Side-chain replacements in an antibody Fv against a bacterial plasmid stabilization protein

A proline at the start of a helix, flanked by a histidine and an aspartate, marked the site on the target, a bacterial plasmid stabilization protein. The binding effects described here were predicted from computed structures, and nothing was measured.

Target sequence: MTVQFHPDAELEFKKAIEYYEQQERGLGIKFSGEVKRVLERIRINPTAWTSISKNLRRSLTNRFPYGILYHYSEANNIIYVVAVMHLHKEPKYWRDRME

Starting Fv: VH: EVQLVQSGAEVKKPGESLKISCKGSGYSFKSYRISWVRQMPGKGLEWMGFIYLYKSYSNYAPSFQGQVTISADKSISTAYLQWSSLKASDTAMYYCARNRWKKFTDFFDSWGQGTLVTVSS VL: DIQMTQSPSSLSASVGDRVTITCRASQSIGINLAWYQQKPGKAPKLLIYAASTLQSGVPSRFSGSGSGTDFTLTISSLQPEDFATYYCQQRNGMRYTFGQGTKVEIK

Modelled complex:
Amino acid sequence: MTVQFHPDAELEFKKAIEYYEQQERGLGIKFSGEVKRVLERIRINPTAWTSISKNLRRSLTNRFPYGILYHYSEANNIIYVVAVMHLHKEPKYWRDRME
Amino acid sequence: EVQLVQSGAEVKKPGESLKISCKGSGYSFKSYRISWVRQMPGKGLEWMGFIYLYKSYSNYAPSFQGQVTISADKSISTAYLQWSSLKASDTAMYYCARNRWKKFTDFFDSWGQGTLVTVSS
Amino acid sequence: DIQMTQSPSSLSASVGDRVTITCRASQSIGINLAWYQQKPGKAPKLLIYAASTLQSGVPSRFSGSGSGTDFTLTISSLQPEDFATYYCQQRNGMRYTFGQGTKVEIK
Repeated sequence: MTVQFHPDAELEFKKAIEYYEQQERGLGIKFSGEVKRVLERIRINPTAWTSISKNLRRSLTNRFPYGILYHYSEANNIIYVVAVMHLHKEPKYWRDRME
Repeated sequence: EVQLVQSGAEVKKPGESLKISCKGSGYSFKSYRISWVRQMPGKGLEWMGFIYLYKSYSNYAPSFQGQVTISADKSISTAYLQWSSLKASDTAMYYCARNRWKKFTDFFDSWGQGTLVTVSS
Repeated sequence: DIQMTQSPSSLSASVGDRVTITCRASQSIGINLAWYQQKPGKAPKLLIYAASTLQSGVPSRFSGSGSGTDFTLTISSLQPEDFATYYCQQRNGMRYTFGQGTKVEIK
């Protein structure tokens, strides 16, 4: 099972890591580690989370206000990370990433 | 129709500066990445970097980091590739290309015509 | 970074031949692979994206297949206008890699 990021989702992830590291030394590493653990749980069971919209599912981080928005392609056996979304962002700002 | 129109060929001497351009039309310019691709004489394609205009974010391939500057002017839908001090080894064809996201994949769907840069004494 | 290896580096073929070009990724890229054609003095032209999806306006004699690490571009019946250099391309993270190219020449 392969995990691939939309380029904007990867940028969101990198900028969030930078933000947390600026808040406290080592916090960006903790954030990154939690996101990676969420992605591993998604890889093991990609349909474990309820769809929140057509072809889109969301898994939440535990200690951070972030959701991992993803699309599972069963045909291609790929997890597409659509957004690394701060939960206070406007809903559906990621919509054009679902093309 | 999506079009990318590049500035004309350049003949330069080592040590000179240069800024070449790529003007996009027929689409929402700031919503897409523009990549620059180098092709040295008789050689293959090398991705140099991109700019994402919506976020004003540039990213470079490692071998080009610090060697060139990729920038843009959103008001005129134009991306730029710039050298502060050209070398003879910068002699190449330079293409701009629009990054496209479709079917969850990323590829270059439109290309500029190329700008030949010749650097010689 | 992911390395992309094309085979062969060049080939000679006759009009009407079936031509096969391969591209191998150093790790899985799913279907995030595109093929381009480049004629001398011209910009590259997109042929195939998402490993197997034909770009609009590209003749149906071109086809792509594969997923993961091994990919193939096939020209079912080579035409005179198909003598060119072909490149595969992938994305990993925020970086893009082309194969070394395959030059298809007339025999």

Binder residues are marked HC (heavy chain) or LC (light chain), and unmarked residues belong to the target. Numbering is sequential along each chain. Each step was made from, and compared with, the incumbent, the best design up to that point.

Step 1. HC R33K was paired with LC I31H. The arginine had rested against P7 and formed a salt bridge with D8, while the isoleucine had grazed N76, I78 and Y80. The variant was predicted to engage the target less strongly than the incumbent did. No reliable pose emerged, so contacts could not explain the loss.

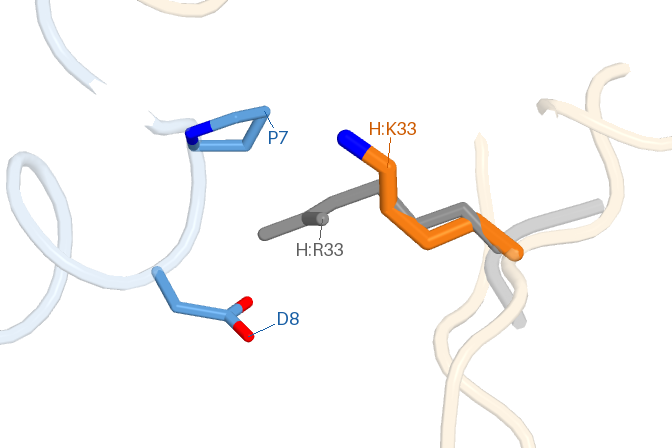
HC R33K overlaid on the earlier pose, with the old side chain gray, the new one orange and target P7 and D8 blue. Only one of the repeated predictions is pictured each time, with dashes for its possible hydrogen bonds; only those that persist from model to model count as bonds in the text.

Step 2. HC K55S shortened a CDR-H2 lysine that had lain against L11. With it present, the binder's predicted hold loosened. The variant could not be placed with confidence, but serine was probably too short to cover the leucine as lysine's aliphatic stem had.

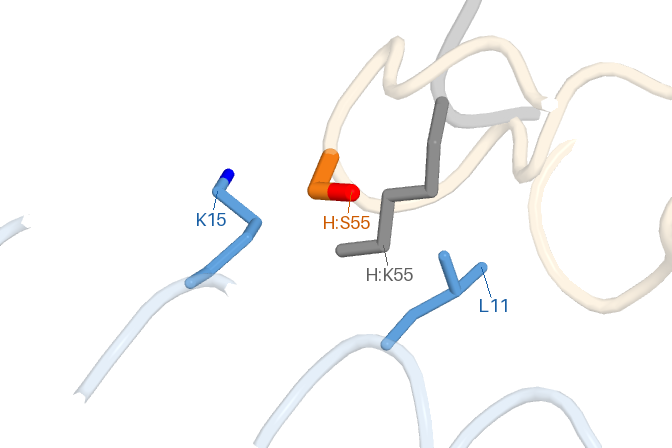
HC K55S beside target L11 and K15.

Step 3. HC K103R altered a CDR-H3 residue whose backbone had hydrogen-bonded to that of E99. Under this replacement, the modelled interface became weaker. The pose was uncertain, and a backbone contact did not explain the preference for lysine.

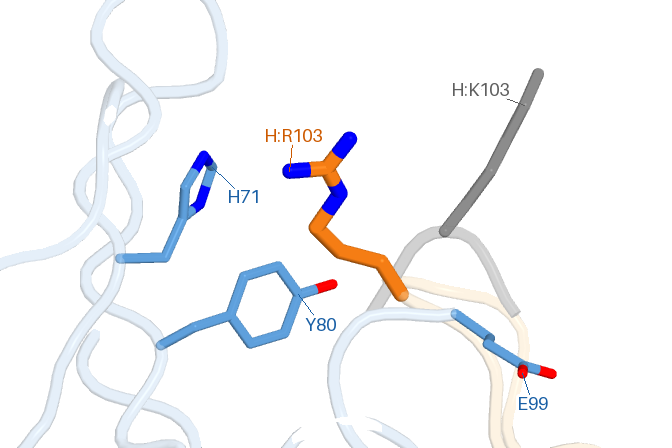
HC K103R with target H71, Y80 and E99.

Step 4. HC Y52W and LC S28Y enlarged two hydrogen-bonding residues. The tyrosine had bonded to D8 and contacted D8 and L11, and the serine had bonded to T2. The variant was predicted to engage the target far less strongly than the incumbent did. No dependable pose resulted. Loss of the original hydroxyl contacts or crowding at either site may have been responsible.

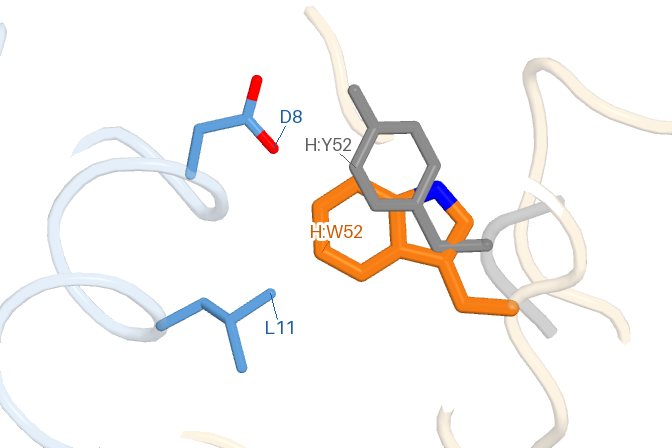
HC Y52W next to target D8 and L11.

Step 5. HC F104Y accompanied LC M94F. The phenylalanine had nestled against H71, Y80 and M98, and the methionine against helical E10, L11 and K14. With both present, the computed hold loosened. The geometry was unresolved, leaving a buried hydroxyl or a rigid ring against the helix as possible causes.

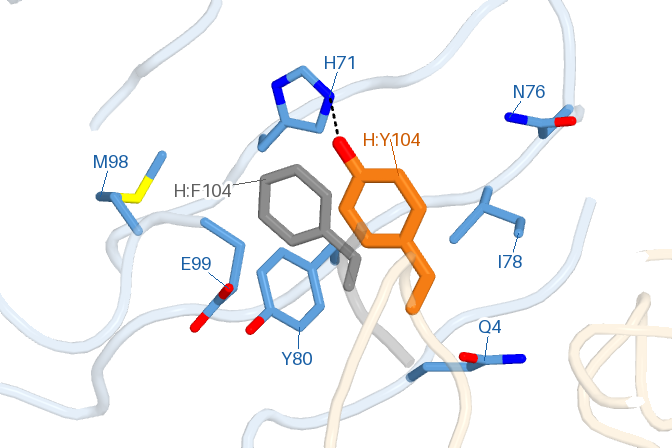
HC F104Y among target residues including H71, Y80 and M98.

Step 6. HC F104W alone enlarged the CDR-H3 ring that had met H71, Y80 and M98. Under it, the predicted interface became stronger, and the variant became the incumbent. Tryptophan kept those partners and also reached V82, although HC R33 lost its salt bridge with D8. The broader indole probably filled this largely hydrophobic patch better.

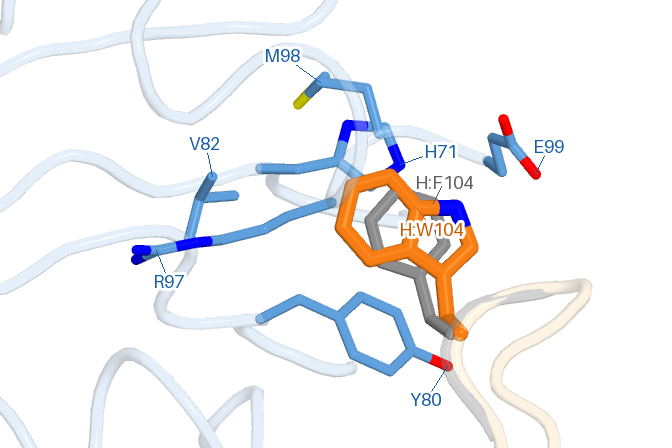
HC F104W with target H71, Y80, V82 and M98.

Step 7. HC T105S was combined with LC G93S. The threonine had made no lasting target contact, and the glycine had only brushed E10. The variant was predicted to engage the target more strongly than the incumbent did, and both replacements were kept. LC S93 made a backbone hydrogen bond with E10, and LC R91 gained a salt bridge to the same glutamate. HC R33 recovered its bridge with D8 and bonded to the P7 backbone, while HC S105 stayed clear of the target. The richer polar network plausibly helped, but neither replacement was tested alone.

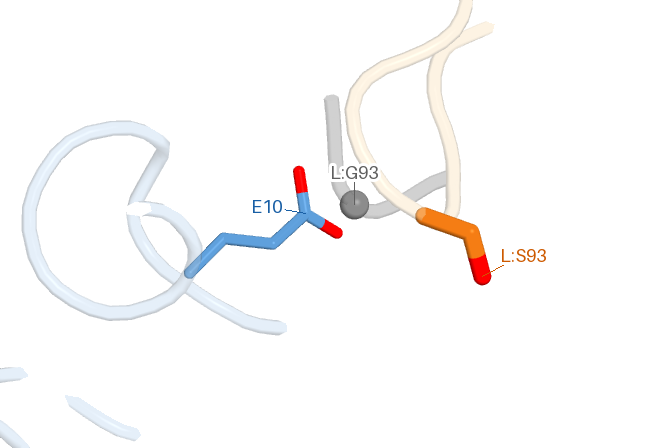
LC G93S near target E10, with the old binder overlaid on the new pose.

Step 8. HC R33L, LC G30R and LC R91D were made together. HC R33 had held P7 and D8, and LC G30 had skimmed T2, Q4 and I78. LC R91 had contacted the F5 backbone, P7 and E10. With these present, the predicted hold loosened greatly. No trustworthy pose was obtained, but removing arginines from an acidic surface and introducing a carboxylate near E10 was a likely cause.

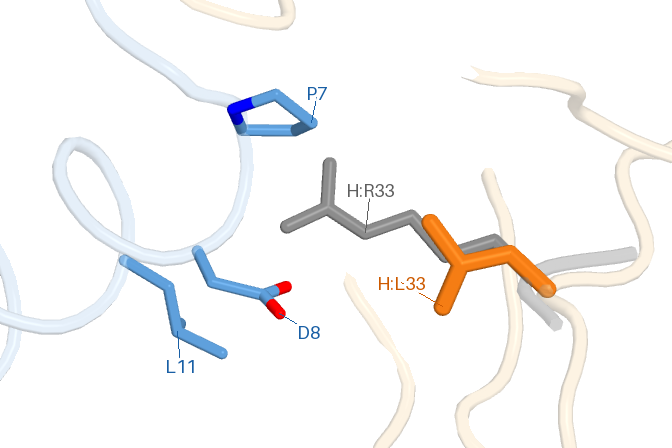
HC R33L overlaid on the earlier pose, with target P7, D8 and L11.

Step 9. HC N59L and HC W101V replaced an asparagine that had grazed K14 and a tryptophan that had covered H6 and P7. Under the pair, the computed interface became weaker. Valine retained only P7, and leucine found no stable partner. The binder shifted, bringing HC Y57 to E18 and HC W104 to F5 but separating HC R33 from P7 and D8. Valine may have been too small to stand in for the indole.

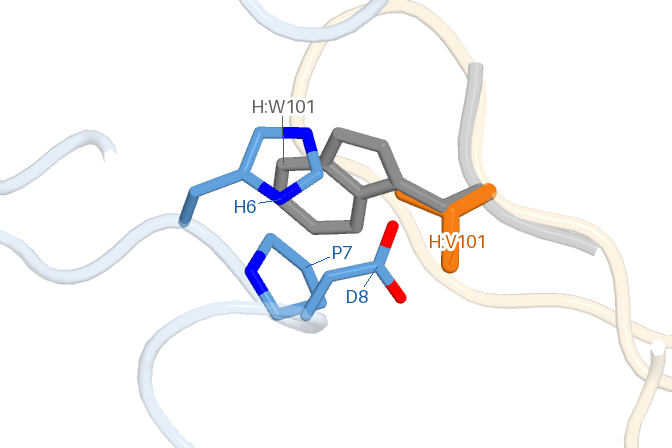
HC W101V with target H6, P7 and D8, the old binder overlaid on the new pose.

Step 10. HC Y57G removed a CDR-H2 ring that had leaned on L11 and K14. The variant was predicted to engage the target more strongly than the incumbent did, and it was carried forward. Glycine scarcely reached L11. HC Y52 traded its D8 hydrogen bond for packing against P7 and a bond to its backbone, and HC Y54 bonded to D8. HC R33 lost its polar contacts with P7 and D8. The loop may have settled more favorably without the ring.

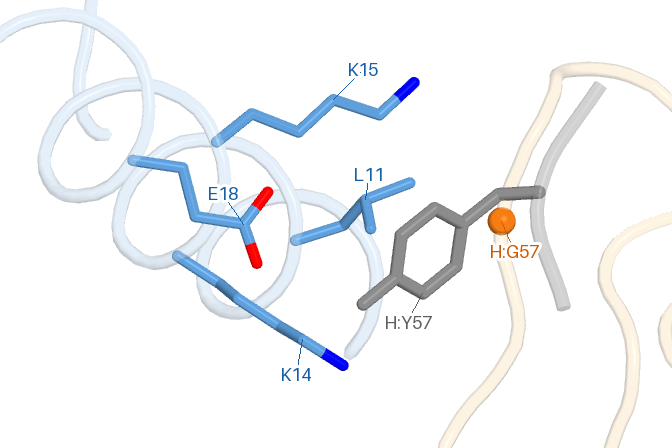
HC Y57G facing target L11, K14, K15 and E18.

Step 11. HC S28T changed a CDR-H1 serine with no persistent target contact. With it present, the predicted hold stayed about the same, and the incumbent was retained. Threonine likewise lay outside the interface, which probably explained the indifference, although a backbone hydrogen bond between HC S58 and K14 disappeared.

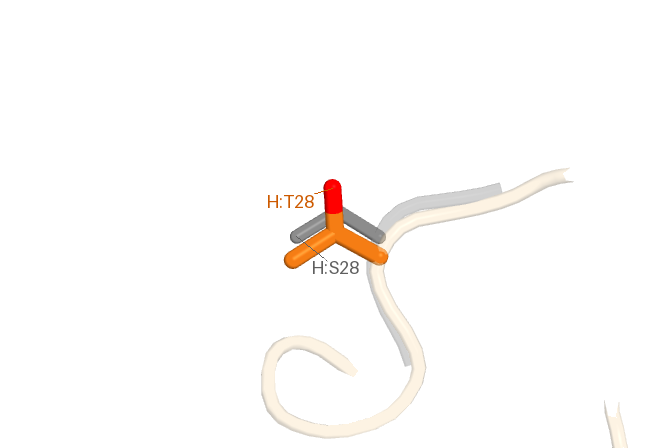
HC S28T, with no target residue close enough to draw.

Step 12. HC F29S, HC G57Y and HC S58T came together. The phenylalanine had lacked a steady target partner, the glycine had brushed L11, and the serine had made the backbone bond with K14. Under these replacements, the modelled interface became stronger, and all were kept. The restored tyrosine lay against L11, while HC S29 and HC T58 made no lasting contact. HC S31 and HC Y52 took over hydrogen bonding to D8 from HC Y54, and HC Y52 stopped packing against P7 and D8. Since gains accompanied both removal and restoration of HC Y57, its value may have depended on its neighbors.

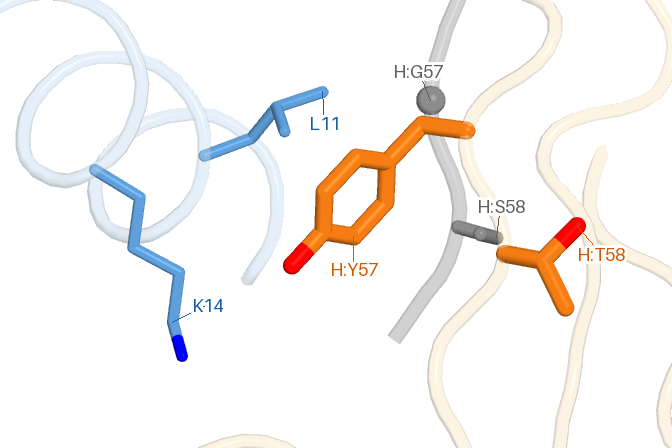
HC G57Y and HC S58T beside target L11 and K14.

Step 13. HC R100D and HC W101G were combined with LC S93H. The arginine had formed a salt bridge with E99, the tryptophan had covered H6 and P7 and bonded to the R97 backbone, and the serine had bonded to E10. With all present, the predicted hold loosened sharply. Aspartate had no steady partner, glycine only grazed H6, and histidine made a backbone bond with E10. The shifted pose added contacts with F5, K14 and K15, but HC K103 lost its bond to E99 and HC W104 left H71. Charge reversal and loss of the indole probably unsettled CDR-H3.

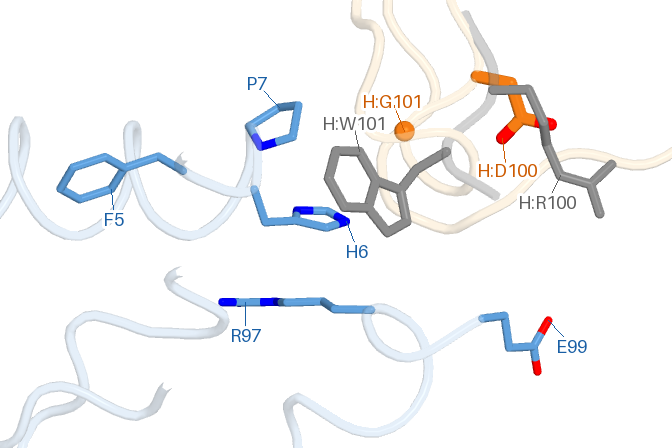
HC W101G and HC R100D with target F5, H6, P7, R97 and E99.

Step 14. LC I29V trimmed a CDR-L1 residue that had made a backbone hydrogen bond with Q4. The variant was predicted to engage the target about as strongly as the incumbent did, and it was not adopted. The bond persisted, presumably because it did not need the extra side-chain carbon, though LC R91 no longer rested on P7.

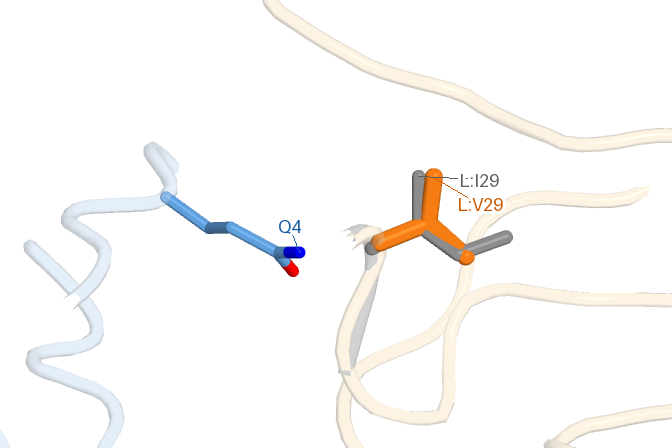
LC I29V next to target Q4.

Step 15. HC W101E and HC W104F replaced both CDR-H3 tryptophans. The first had contacted H6, P7 and R97, and the second H71, Y80, V82 and M98. Under the pair, the predicted interface became weaker. Glutamate kept H6 and P7 but lost the R97 bond, and phenylalanine exchanged H71 and M98 for Q4, F5 and H6. Despite new contacts from HC D106 and LC S93, HC Y52 and HC K103 lost their bonds to the target backbone. The smaller side chains apparently held the target's C-terminal segment less well.

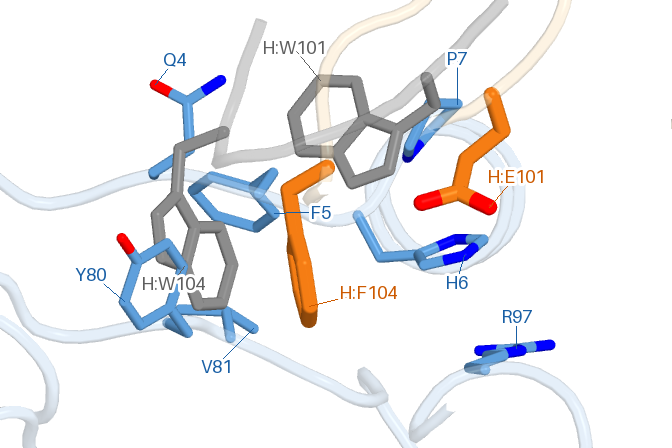
HC W104F and HC W101E near target Q4, F5, H6, P7, Y80 and R97, with the old binder overlaid on the new pose.

The step 12 design was the best overall, with a confidently modelled interface and far better predicted binding than the start. It carried HC F29S, HC S58T, HC F104W, HC T105S and LC G93S.

Final Fv: VH: EVQLVQSGAEVKKPGESLKISCKGSGYSSKSYRISWVRQMPGKGLEWMGFIYLYKSYTNYAPSFQGQVTISADKSISTAYLQWSSLKASDTAMYYCARNRWKKWSDFFDSWGQGTLVTVSS VL: DIQMTQSPSSLSASVGDRVTITCRASQSIGINLAWYQQKPGKAPKLLIYAASTLQSGVPSRFSGSGSGTDFTLTISSLQPEDFATYYCQQRNSMRYTFGQGTKVEIK

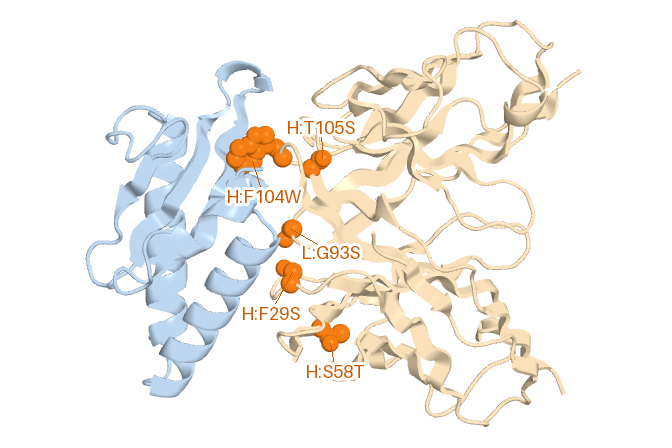
The final complex, with the target pale blue, the binder pale orange and side chains differing from the start as orange spheres.

The predictions favored large aromatics in CDR-H3, with HC W104 against H71, Y80, V82 and M98, and HC W101 over H6 and P7. They also favored basic or hydroxyl-bearing partners for the target's acids: HC R100 for E99, LC R91 and LC S93 for E10, and HC Y52 and HC S31 for D8. HC R33 covered P7, though its salt bridge appeared dispensable, and flexible LC M94 lay along the helix. Single replacements supported tryptophan at HC 104 and lysine at HC 55 and HC 103, whereas the other preferences rested on combined changes, and HC 57 accommodated glycine or tyrosine. The predictions disfavored acidic residues facing E10 or E99, smaller side chains at HC 101, and combinations that added bulk at HC 52, LC 28 or LC 94.